Side-chain swaps in a minibinder against an SKP1-like protein

The target is a eukaryotic SKP1-like protein, from a family best known as adaptors in SCF ubiquitin ligases. Its binding site lies among the helices and connecting loops toward the C-terminal end. Every structure and every effect on binding described here is a computer prediction, not a measurement.

Target sequence: MSEAASPVVKLRSSDAEMFEVPEEVAYQSLTIKNMIEDTGTEAAIPLPNVSAKILSKVIEYCKFHVAAEQKVEDKPAKGEEEVKNYDNEFVKVDQGTLFELILAANYLNIKSLLDLTCLTVANMIKGKTPEEIRKTFNIPNDFTPEEEEEVRRENQWAFE

The starting binder has 63 residues and three helices: GEEEIRVLQYFLVYLAEVKEKLPGKSAEKIKKALERYVEYLEKNGLDPRMVRLFFKIIEFVFQ

A model of the two together, with the target as the first chain:
């Protein structure tokens, strides 16, 4: 089989940095795939919700997973272990970056990345009190105790 | 963006508050209540992409 390169897709981040990726890497994102199918690859595809810093990380993730597909097919046990190890290391980022990655994965509709980042966040909050979570994510409590009680009352209907 | 991160962060705190402040309810009832809450937010104009994200987070928290 010849090693012909995939067509290149141009992506423009929210802060106007340009990235060129193989089409097969871009296709990991259903959002980008749909844009390519609608308008072609002649012009750069703008991604107004994804910074260059985050897009760079997303592209790295997608490149790894595209390459890993053949390895998993060839040697499933070894390939799956390599993917698991890569994914575990990939999410060892500061919390601000983690939130940006989850939003980017959601916007770009990259299922594996969205699952990975959502699971990571879910594991970070399991067993923690609301106050512990606020401290973990540096989230101010904008509600007074009275406002918090009002929110609970307003949502009691959801339990009926 | 930064606004979306804030919305997500508040949802995570709210999820934890519902879990903590309704200790007499089973995990399945709390999960269902949170899912109904997200449906309410969707009906009232929450961005469909955020709705999808909130459902996914609930799924992983209650698995």
């Amino acid at each position: 089989m010849s090693e012909a390169a995939s067509p290149v897709v141009k992506l423009r981040s929210s802060d106007a940095e340009m990235f060129e990726v193989p089409e097969e890497v871009a296709y990991q994102s259903l959002t980008i795939k749909n844009m390519i199918e609608d308008t072609g690859t002649e012009a750069a595809i703008p991604l107004p919700n994804v910074s260059a810093k985050i897009l760079s990380k997303v592209i790295e993730y997608c490149k790894f997973h595209v390459a890993a597909e053949q390895k998993v097919e060839d040697k499933p046990a070894k390939g799956e272990e390599e993917v698991k190890n890569y994914d575990n290391e990939f999410v060892k980022v500061d919390q601000g970056t983690l939130f940006e990655l989850i939003l980017a994965a959601n916007y770009l509709n990259i299922k594996s990345l969205l699952d990975l980042t959502c699971l990571t966040v879910a594991n970070m909050i399991k067993g923690k009190t609301p106050e512990e979570i606020r401290k973990t994510f540096n989230i101010p409590n904008d509600f007074t105790p009275e406002e918090e009680e009002e929110v609970r009352r307003e949502n009691q209907w959801a339990f009926e | 963006g930064e606004e979306e991160i804030r919305v997500l962060q508040y949802f995570l705190v709210y999820l934890a508050e519902v879990k903590e402040k309704l200790p007499g309810k089973s995990a399945e009832k709390i999960k269902k209540a949170l899912e109904r809450y997200v449906e309410y937010l969707e009906k009232n104009g929450l961005d469909p992409r955020m709705v999808r994200l909130f459902f996914k987070i609930i799924e992983f928290v209650f698995q």

Residues numbered up to 63 below belong to the binder, and all higher numbers belong to the target. Each round applies its swaps together to the baseline, the best design so far, and is compared with it.

1. L8I/R49Q is predicted to be beneficial. In helix 1, L8 rests against the target's F99, while the isoleucine reaches both F99 and L103. Its branched side chain may fit this hydrophobic patch better, although the binder's M50 loses touch with L103. In helix 3, Q49 keeps the arginine's backbone hydrogen bond to N106 and its contact with Y107, without the positive charge. Neither swap is tested alone, so the credit is shared. Both enter the baseline.

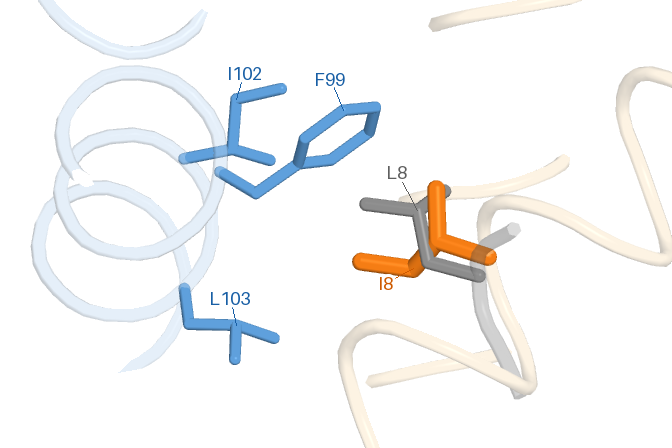
L8I beside target F99, I102 and L103, with the old side chain in gray, the new one in orange and target residues in blue. Each close-up shows one of several predicted models, with close polar atoms joined by dashes; the text follows the consensus of the predictions, so the two can differ.

2. Q9L/E20R is predicted to be neutral. Leucine at position 9 of helix 1 meets the same F99, F137 and I139 as glutamine, so its greater hydrophobicity finds no new partner. Farther along the helix, R20 stays against P130 and adds a salt bridge to E131. The binder's E17, however, loses its salt bridge to R134, which may cancel that gain. The baseline stands.

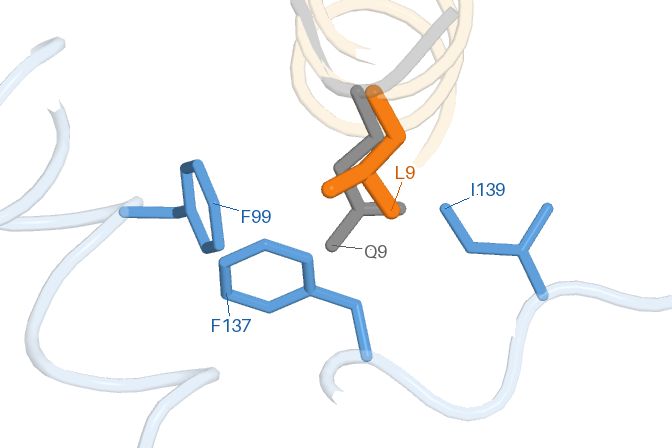
Q9L with target F99, F137 and I139.

3. For E4N/Y37F/Y40F/I57V, the prediction is deleterious. Both helix 2 tyrosines lose their hydroxyls and change partners: position 37 leaves N155, position 40 leaves W157, and both settle against E154. Trading a tryptophan neighbor for a charged one plausibly suits phenylalanine poorly. N4 still touches L103, and V57 grazes C118 as isoleucine did. The swaps are dropped.

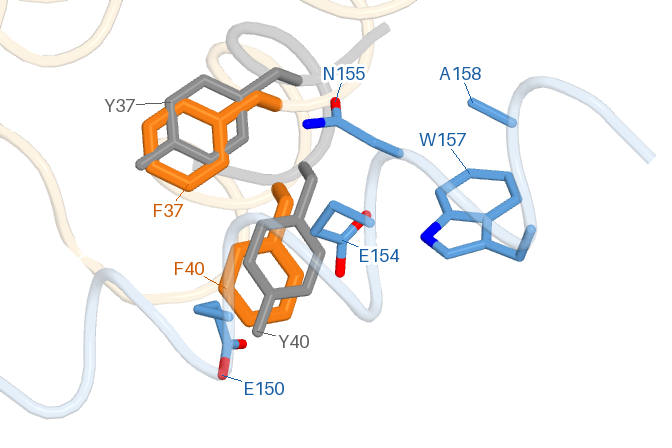
Y40F and Y37F near target E154, N155 and W157.

4. Q9A/R36E/K56N/F60Y is predicted to be strongly deleterious and is discarded. Alanine at position 9 keeps I139 but is too short for F99 and F137. In helix 3, N56 gives up the lysine's salt bridge to D115 and only skims L114 and C118, though it also ends an unfavorable approach to the target's K111. Y60 keeps its neighbors and adds a hydrogen bond to D115, while position 36 of helix 2 trades a hydrogen bond to the E160 backbone for one to W157. The lost packing probably outweighs these polar contacts.

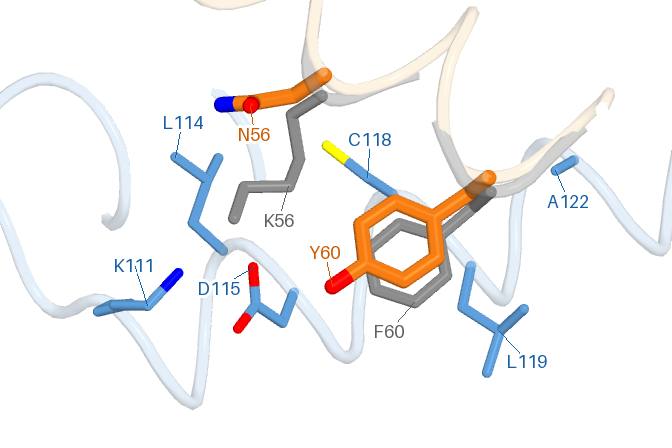
F60Y and K56N near target K111, L114, D115, C118 and L119.

5. The pair L22E/Y37L is predicted to be deleterious. L22, in the loop after helix 1, lies against the target's F159, whereas glutamate finds no lasting partner. A charged group is a poor match for an aromatic face, which may explain the result. Position 37 also shifts from N155 to W157, and its share of the effect is unknown. Neither swap is kept.

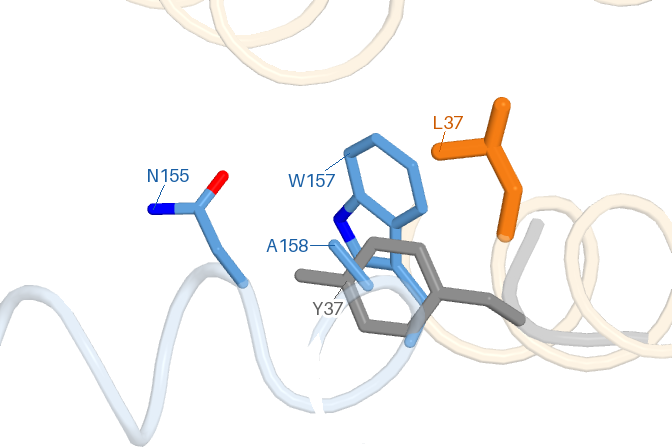
Y37L with target N155, W157 and A158.

6. A33I/M50V/R52N/F60L is predicted to be deleterious, leaving the baseline unchanged. I33 in helix 2 adds A158 to its contact with F159, but helix 3 loses ground. V50 no longer brushes L103 and N106, N52 loses the arginine's hydrogen bonds to N106, and L60 retains C118 and L119 but not D115. Smaller side chains along this helix seem to leave the target less well covered.

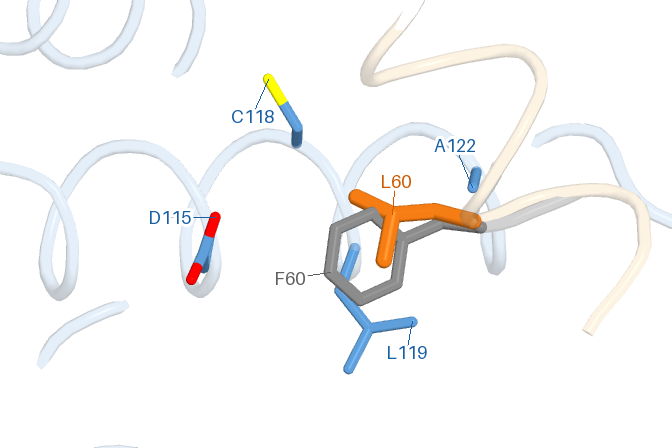
F60L with target D115, C118, L119 and A122.

7. With Q9V/F60Y, the predicted effect is deleterious. V9 keeps F99, F137 and I139, although valine generally favors helices less than glutamine does. Y60 forms a hydrogen bond to D115 and stays against L119, but loses C118. The hydroxyl may pull the ring out of position, though it did not cost that contact in round 4, so the cause is uncertain. The pair is set aside.

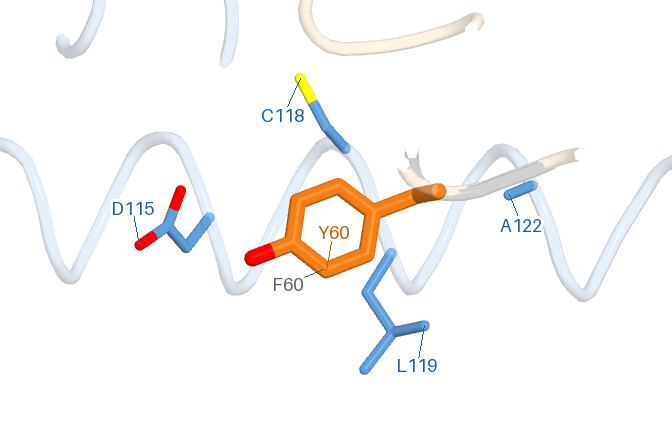
F60Y with target D115, C118, L119 and A122.

8. L15I/E20R/L53I/K56V is predicted to be beneficial. L15 in helix 1 has no stable target contact, but isoleucine there reaches I125. In helix 3, I53 keeps I102 and adds N106. V56 gives up L114 and the salt bridge to D115, but holds C118 and removes a positive charge from beside K111. The asparagine of round 4 also removed that charge, yet hardly reached C118. R20 again pairs with E131, and the binder's R52 gains a hydrogen bond to N109. Better hydrophobic fit and less repulsion are plausible causes, but no swap is isolated. All four join the baseline.

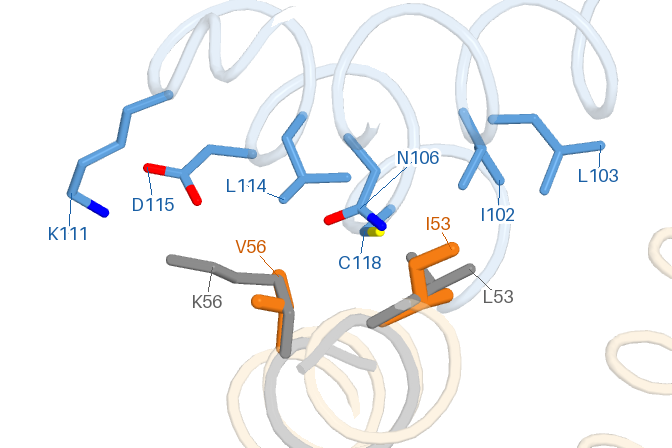
L53I and K56V near target I102, N106, K111, L114, D115 and C118.

9. G1S/E4K is predicted to be neutral. At the binder's N-terminus, serine brushes E100 and L103 just as glycine does. K4 lies against L103 like the glutamate it replaces, presumably through the nonpolar stem that both share, so the sign of the charge seems to matter little. The baseline is retained.

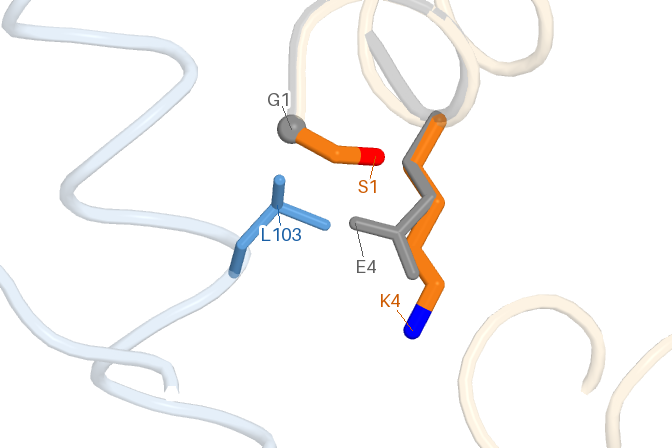
E4K and G1S near target L103.

10. A16T/K25R/V56H/F60I is predicted to be strongly deleterious. In helix 1, A16 sits against P130, while the bulkier threonine meets T129 and I133 instead. Nearby, the binder's E17 loses P130 and its salt bridge to R134, and R20 loses its bridge to E131, suggesting that this end of the helix is displaced. I60 exchanges D115 for A122. H56 gains L114 and a hydrogen bond to D115, and R25 in the loop bonds to the E160 backbone, but these gains do not compensate. Nothing is carried forward.

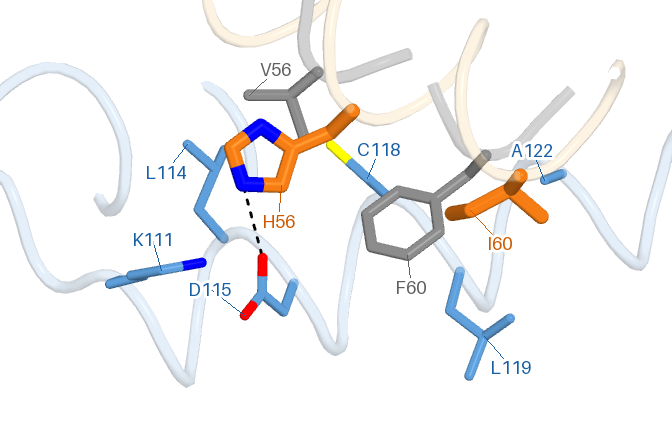
F60I and V56H near target L114, D115, C118, L119 and A122.

11. The prediction for Q9L/F60L is deleterious. L9 adds I139 to F99 and F137, while L60 again loses D115, and the binder's L22 slips off F159. Because Q9L was part of a neutral pair in round 2, suspicion falls on F60L, although the baseline has changed since then. Leucine may be too short to span the surface that the ring covers. Both swaps are dropped.

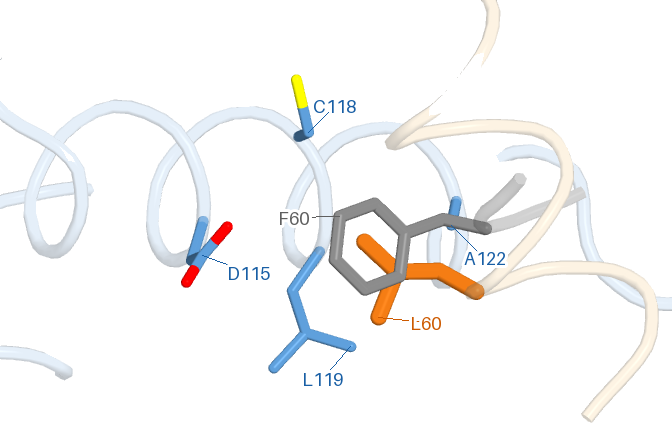
F60L beside target D115, C118, L119 and A122.

12. A16G/R20E/L22N/F60K comes out as neutral in the prediction. K60 spans D115, C118 and L119 as phenylalanine does, and adds a salt bridge to D115, suggesting that a long stem with a charged tip can stand in for the ring. The uncharged N22 stays against F159, unlike the glutamate of round 5. G16 only grazes P130 and I133, and E20 loses the bridge to E131, so gains and losses may balance. The baseline stays.

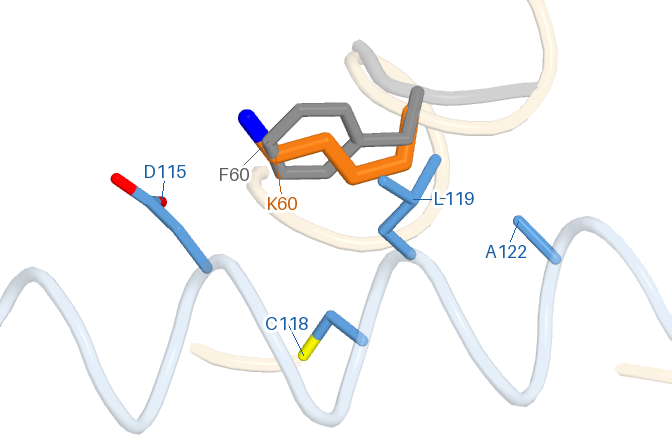
F60K with target D115, C118, L119 and A122.

13. E4I/Y10P/V13K/K29R is predicted to be strongly deleterious. V13, in the middle of helix 1, nestles against P130, I133 and R134. Lysine leaves them for the loop from I139 to F143 and a salt bridge to E147. Proline at position 10 loses I139 and, lacking a backbone NH, is likely to disturb the helix. The whole binder shifts, and its Q9 loses F99 and F137. I4 gains F99 and R29 in helix 2 bonds to the W157 backbone, but these contacts appear to be poor substitutes. The variant is discarded.

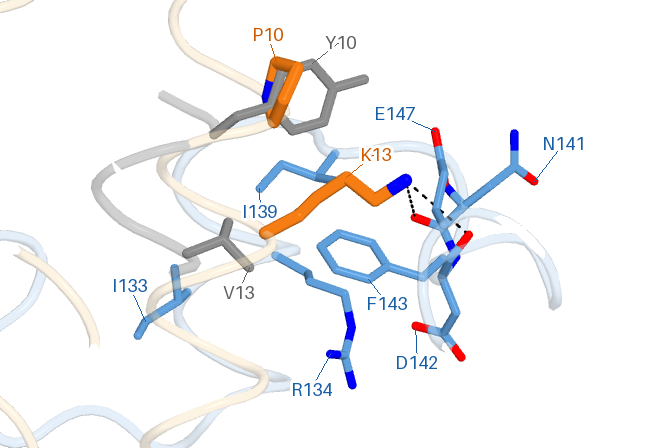
V13K and Y10P near target I133, R134, I139, D142, F143 and E147.

14. G1S/R20E/L22N/R52N is predicted to be neutral and is not adopted. S1 and N22 preserve the contacts of the residues they replace, while E20 keeps P130 without bridging to E131. N52 loses the hydrogen bonds to N109 and the N106 backbone but, unlike in round 6, still bonds to N106. New helix 2 contacts with A158 and F159 may offset the losses.

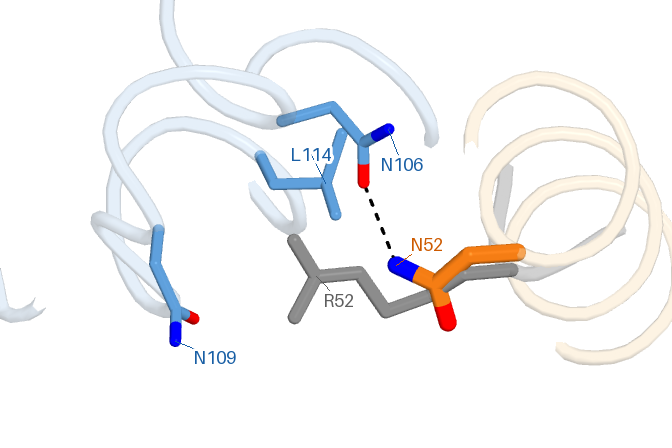
R52N with target N106, N109 and L114.

15. For Y37H/F60H, the predicted effect is neutral. Histidine at position 60 covers D115, C118 and L119 and adds hydrogen bonds to D115, so a polar ring seems acceptable when it keeps the same footprint. Position 37 is now peripheral, merely exchanging a faint contact with A158 for one with E154, while the binder's Y40 loses W157. The baseline holds.

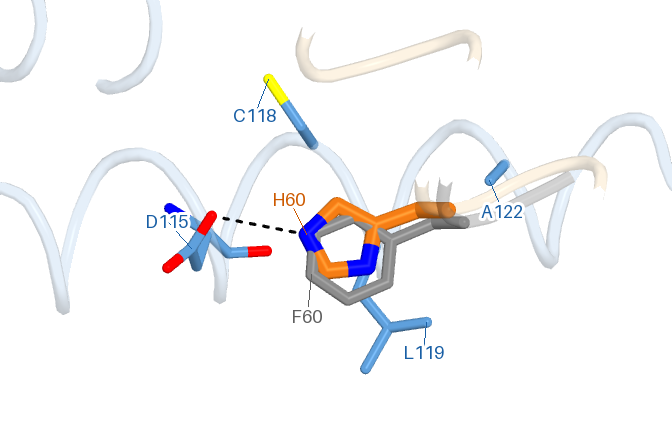
F60H with target D115, C118, L119 and A122.

16. E17R/R20E/Y37K/R52N is predicted to be neutral. R17 turns a salt bridge with R134 into a like-charge encounter, but also pairs with E148 and reaches F143 and V151. E20 loses the bridge to E131, K37 gains one to E154, and N52 keeps a hydrogen bond to N106 while losing N109. This part of the target offers both charges, which may let salt bridges be traded with little net effect. No swap is kept.

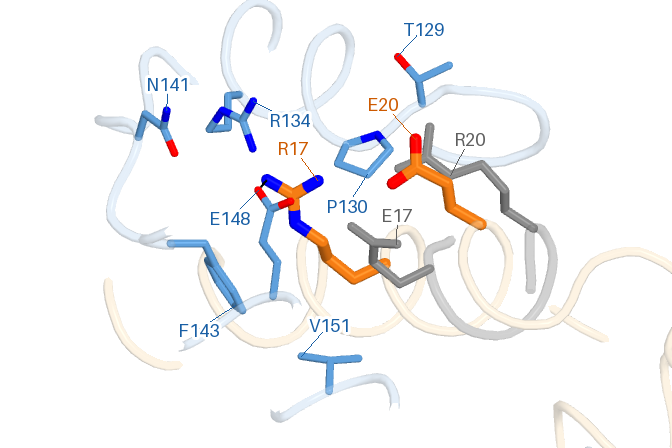
E17R and R20E near target P130, R134, F143, E148 and V151.

17. Q9K/L12N/K29F/A33L is predicted to be strongly deleterious, and the variant is dropped. It cannot be placed reliably on the target, so only the old contacts offer clues. L12 sits among F99, V121, I125 and F137, a hydrophobic pocket where asparagine would lack good hydrogen-bonding partners. Lysine at position 9 would bring a charge beside F99 and F137. In helix 2, A33 touches F159, while K29 has no regular partner. L12N is a likely cause, but it is not tested alone.

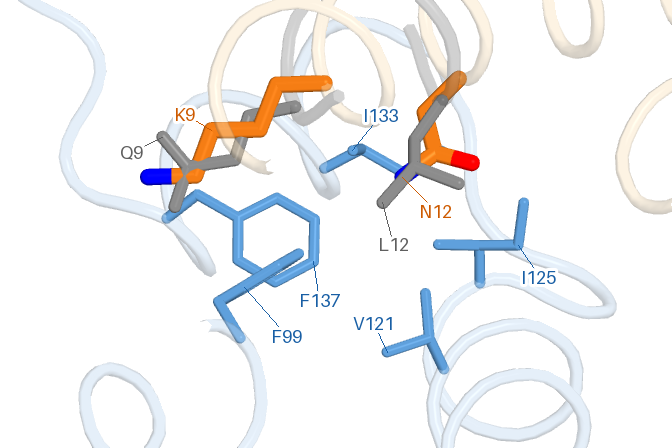
L12N and Q9K, laid onto the baseline's pose, with target F99, V121, I125, I133 and F137.

18. The prediction for E4A/K21R/Y37E/Q63E is neutral. Even alanine at position 4 keeps the contact with L103. At the end of helix 1, K21 lies near the like-charged R152, whereas arginine just brushes N155. E37 only skims W157, and the C-terminal E63 trades a faint contact with L119 for a salt bridge to K126. These changes lie at the rim of the interface, which may be why they count for little. The baseline is unchanged.

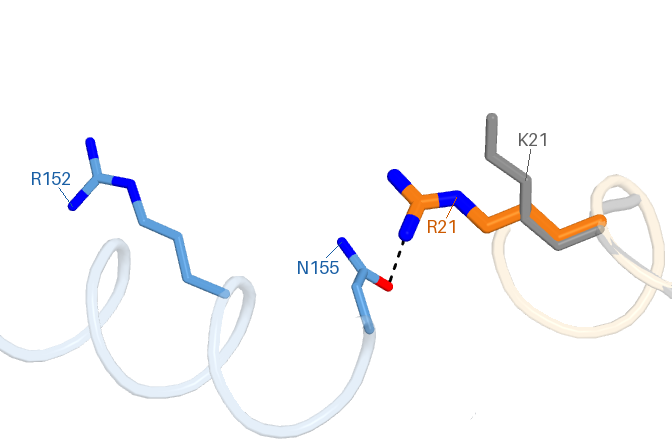
K21R with target R152 and N155.

The best design is the baseline from round 8, carrying L8I/L15I/E20R/R49Q/L53I/K56V. It is predicted to be far better than the starting binder, and its interface is modelled with confidence.

Final sequence: GEEEIRVIQYFLVYIAEVKRKLPGKSAEKIKKALERYVEYLEKNGLDPQMVRIFFVIIEFVFQ

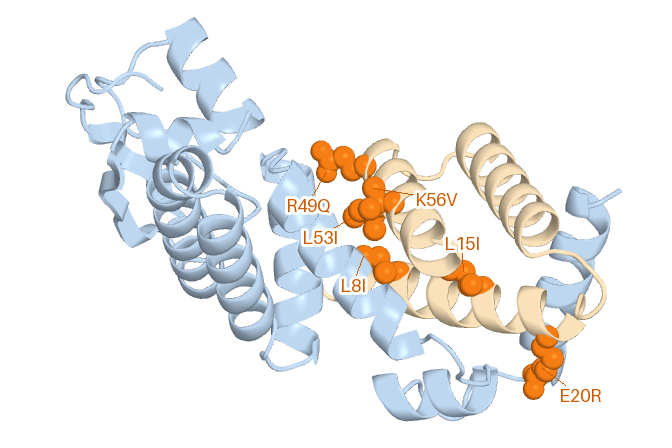
The final complex, with the target in pale blue, the binder in pale orange and the side chains that differ from the start as orange spheres.

The predictions favor an intact helix 1 with a hydrophobic face: I8 against the target's F99 and L103, L12 in the pocket of F99, V121, I125 and F137, V13 by P130 and I133, and I15 against I125. Position 16 does best when small, and position 9 when long enough to reach F99 and F137. On helix 3, they favor I53 against I102, a compact nonpolar residue at 56 against C118, and a hydrogen bond from position 52 to N106. Position 60 should cover D115, C118 and L119 together, as phenylalanine, histidine and lysine do. An uncharged residue at 22 keeps the contact with F159.

Charges at the rim, including binder positions 4, 17 and 20, appear negotiable, and extra salt bridges or hydrogen bonds do not reliably help. Since the swaps come in groups, the warnings are inferences too, but the predictions argue against proline within helix 1, polar or charged residues at 12 and 13, glutamate at 22, and leucine, isoleucine or tyrosine at 60.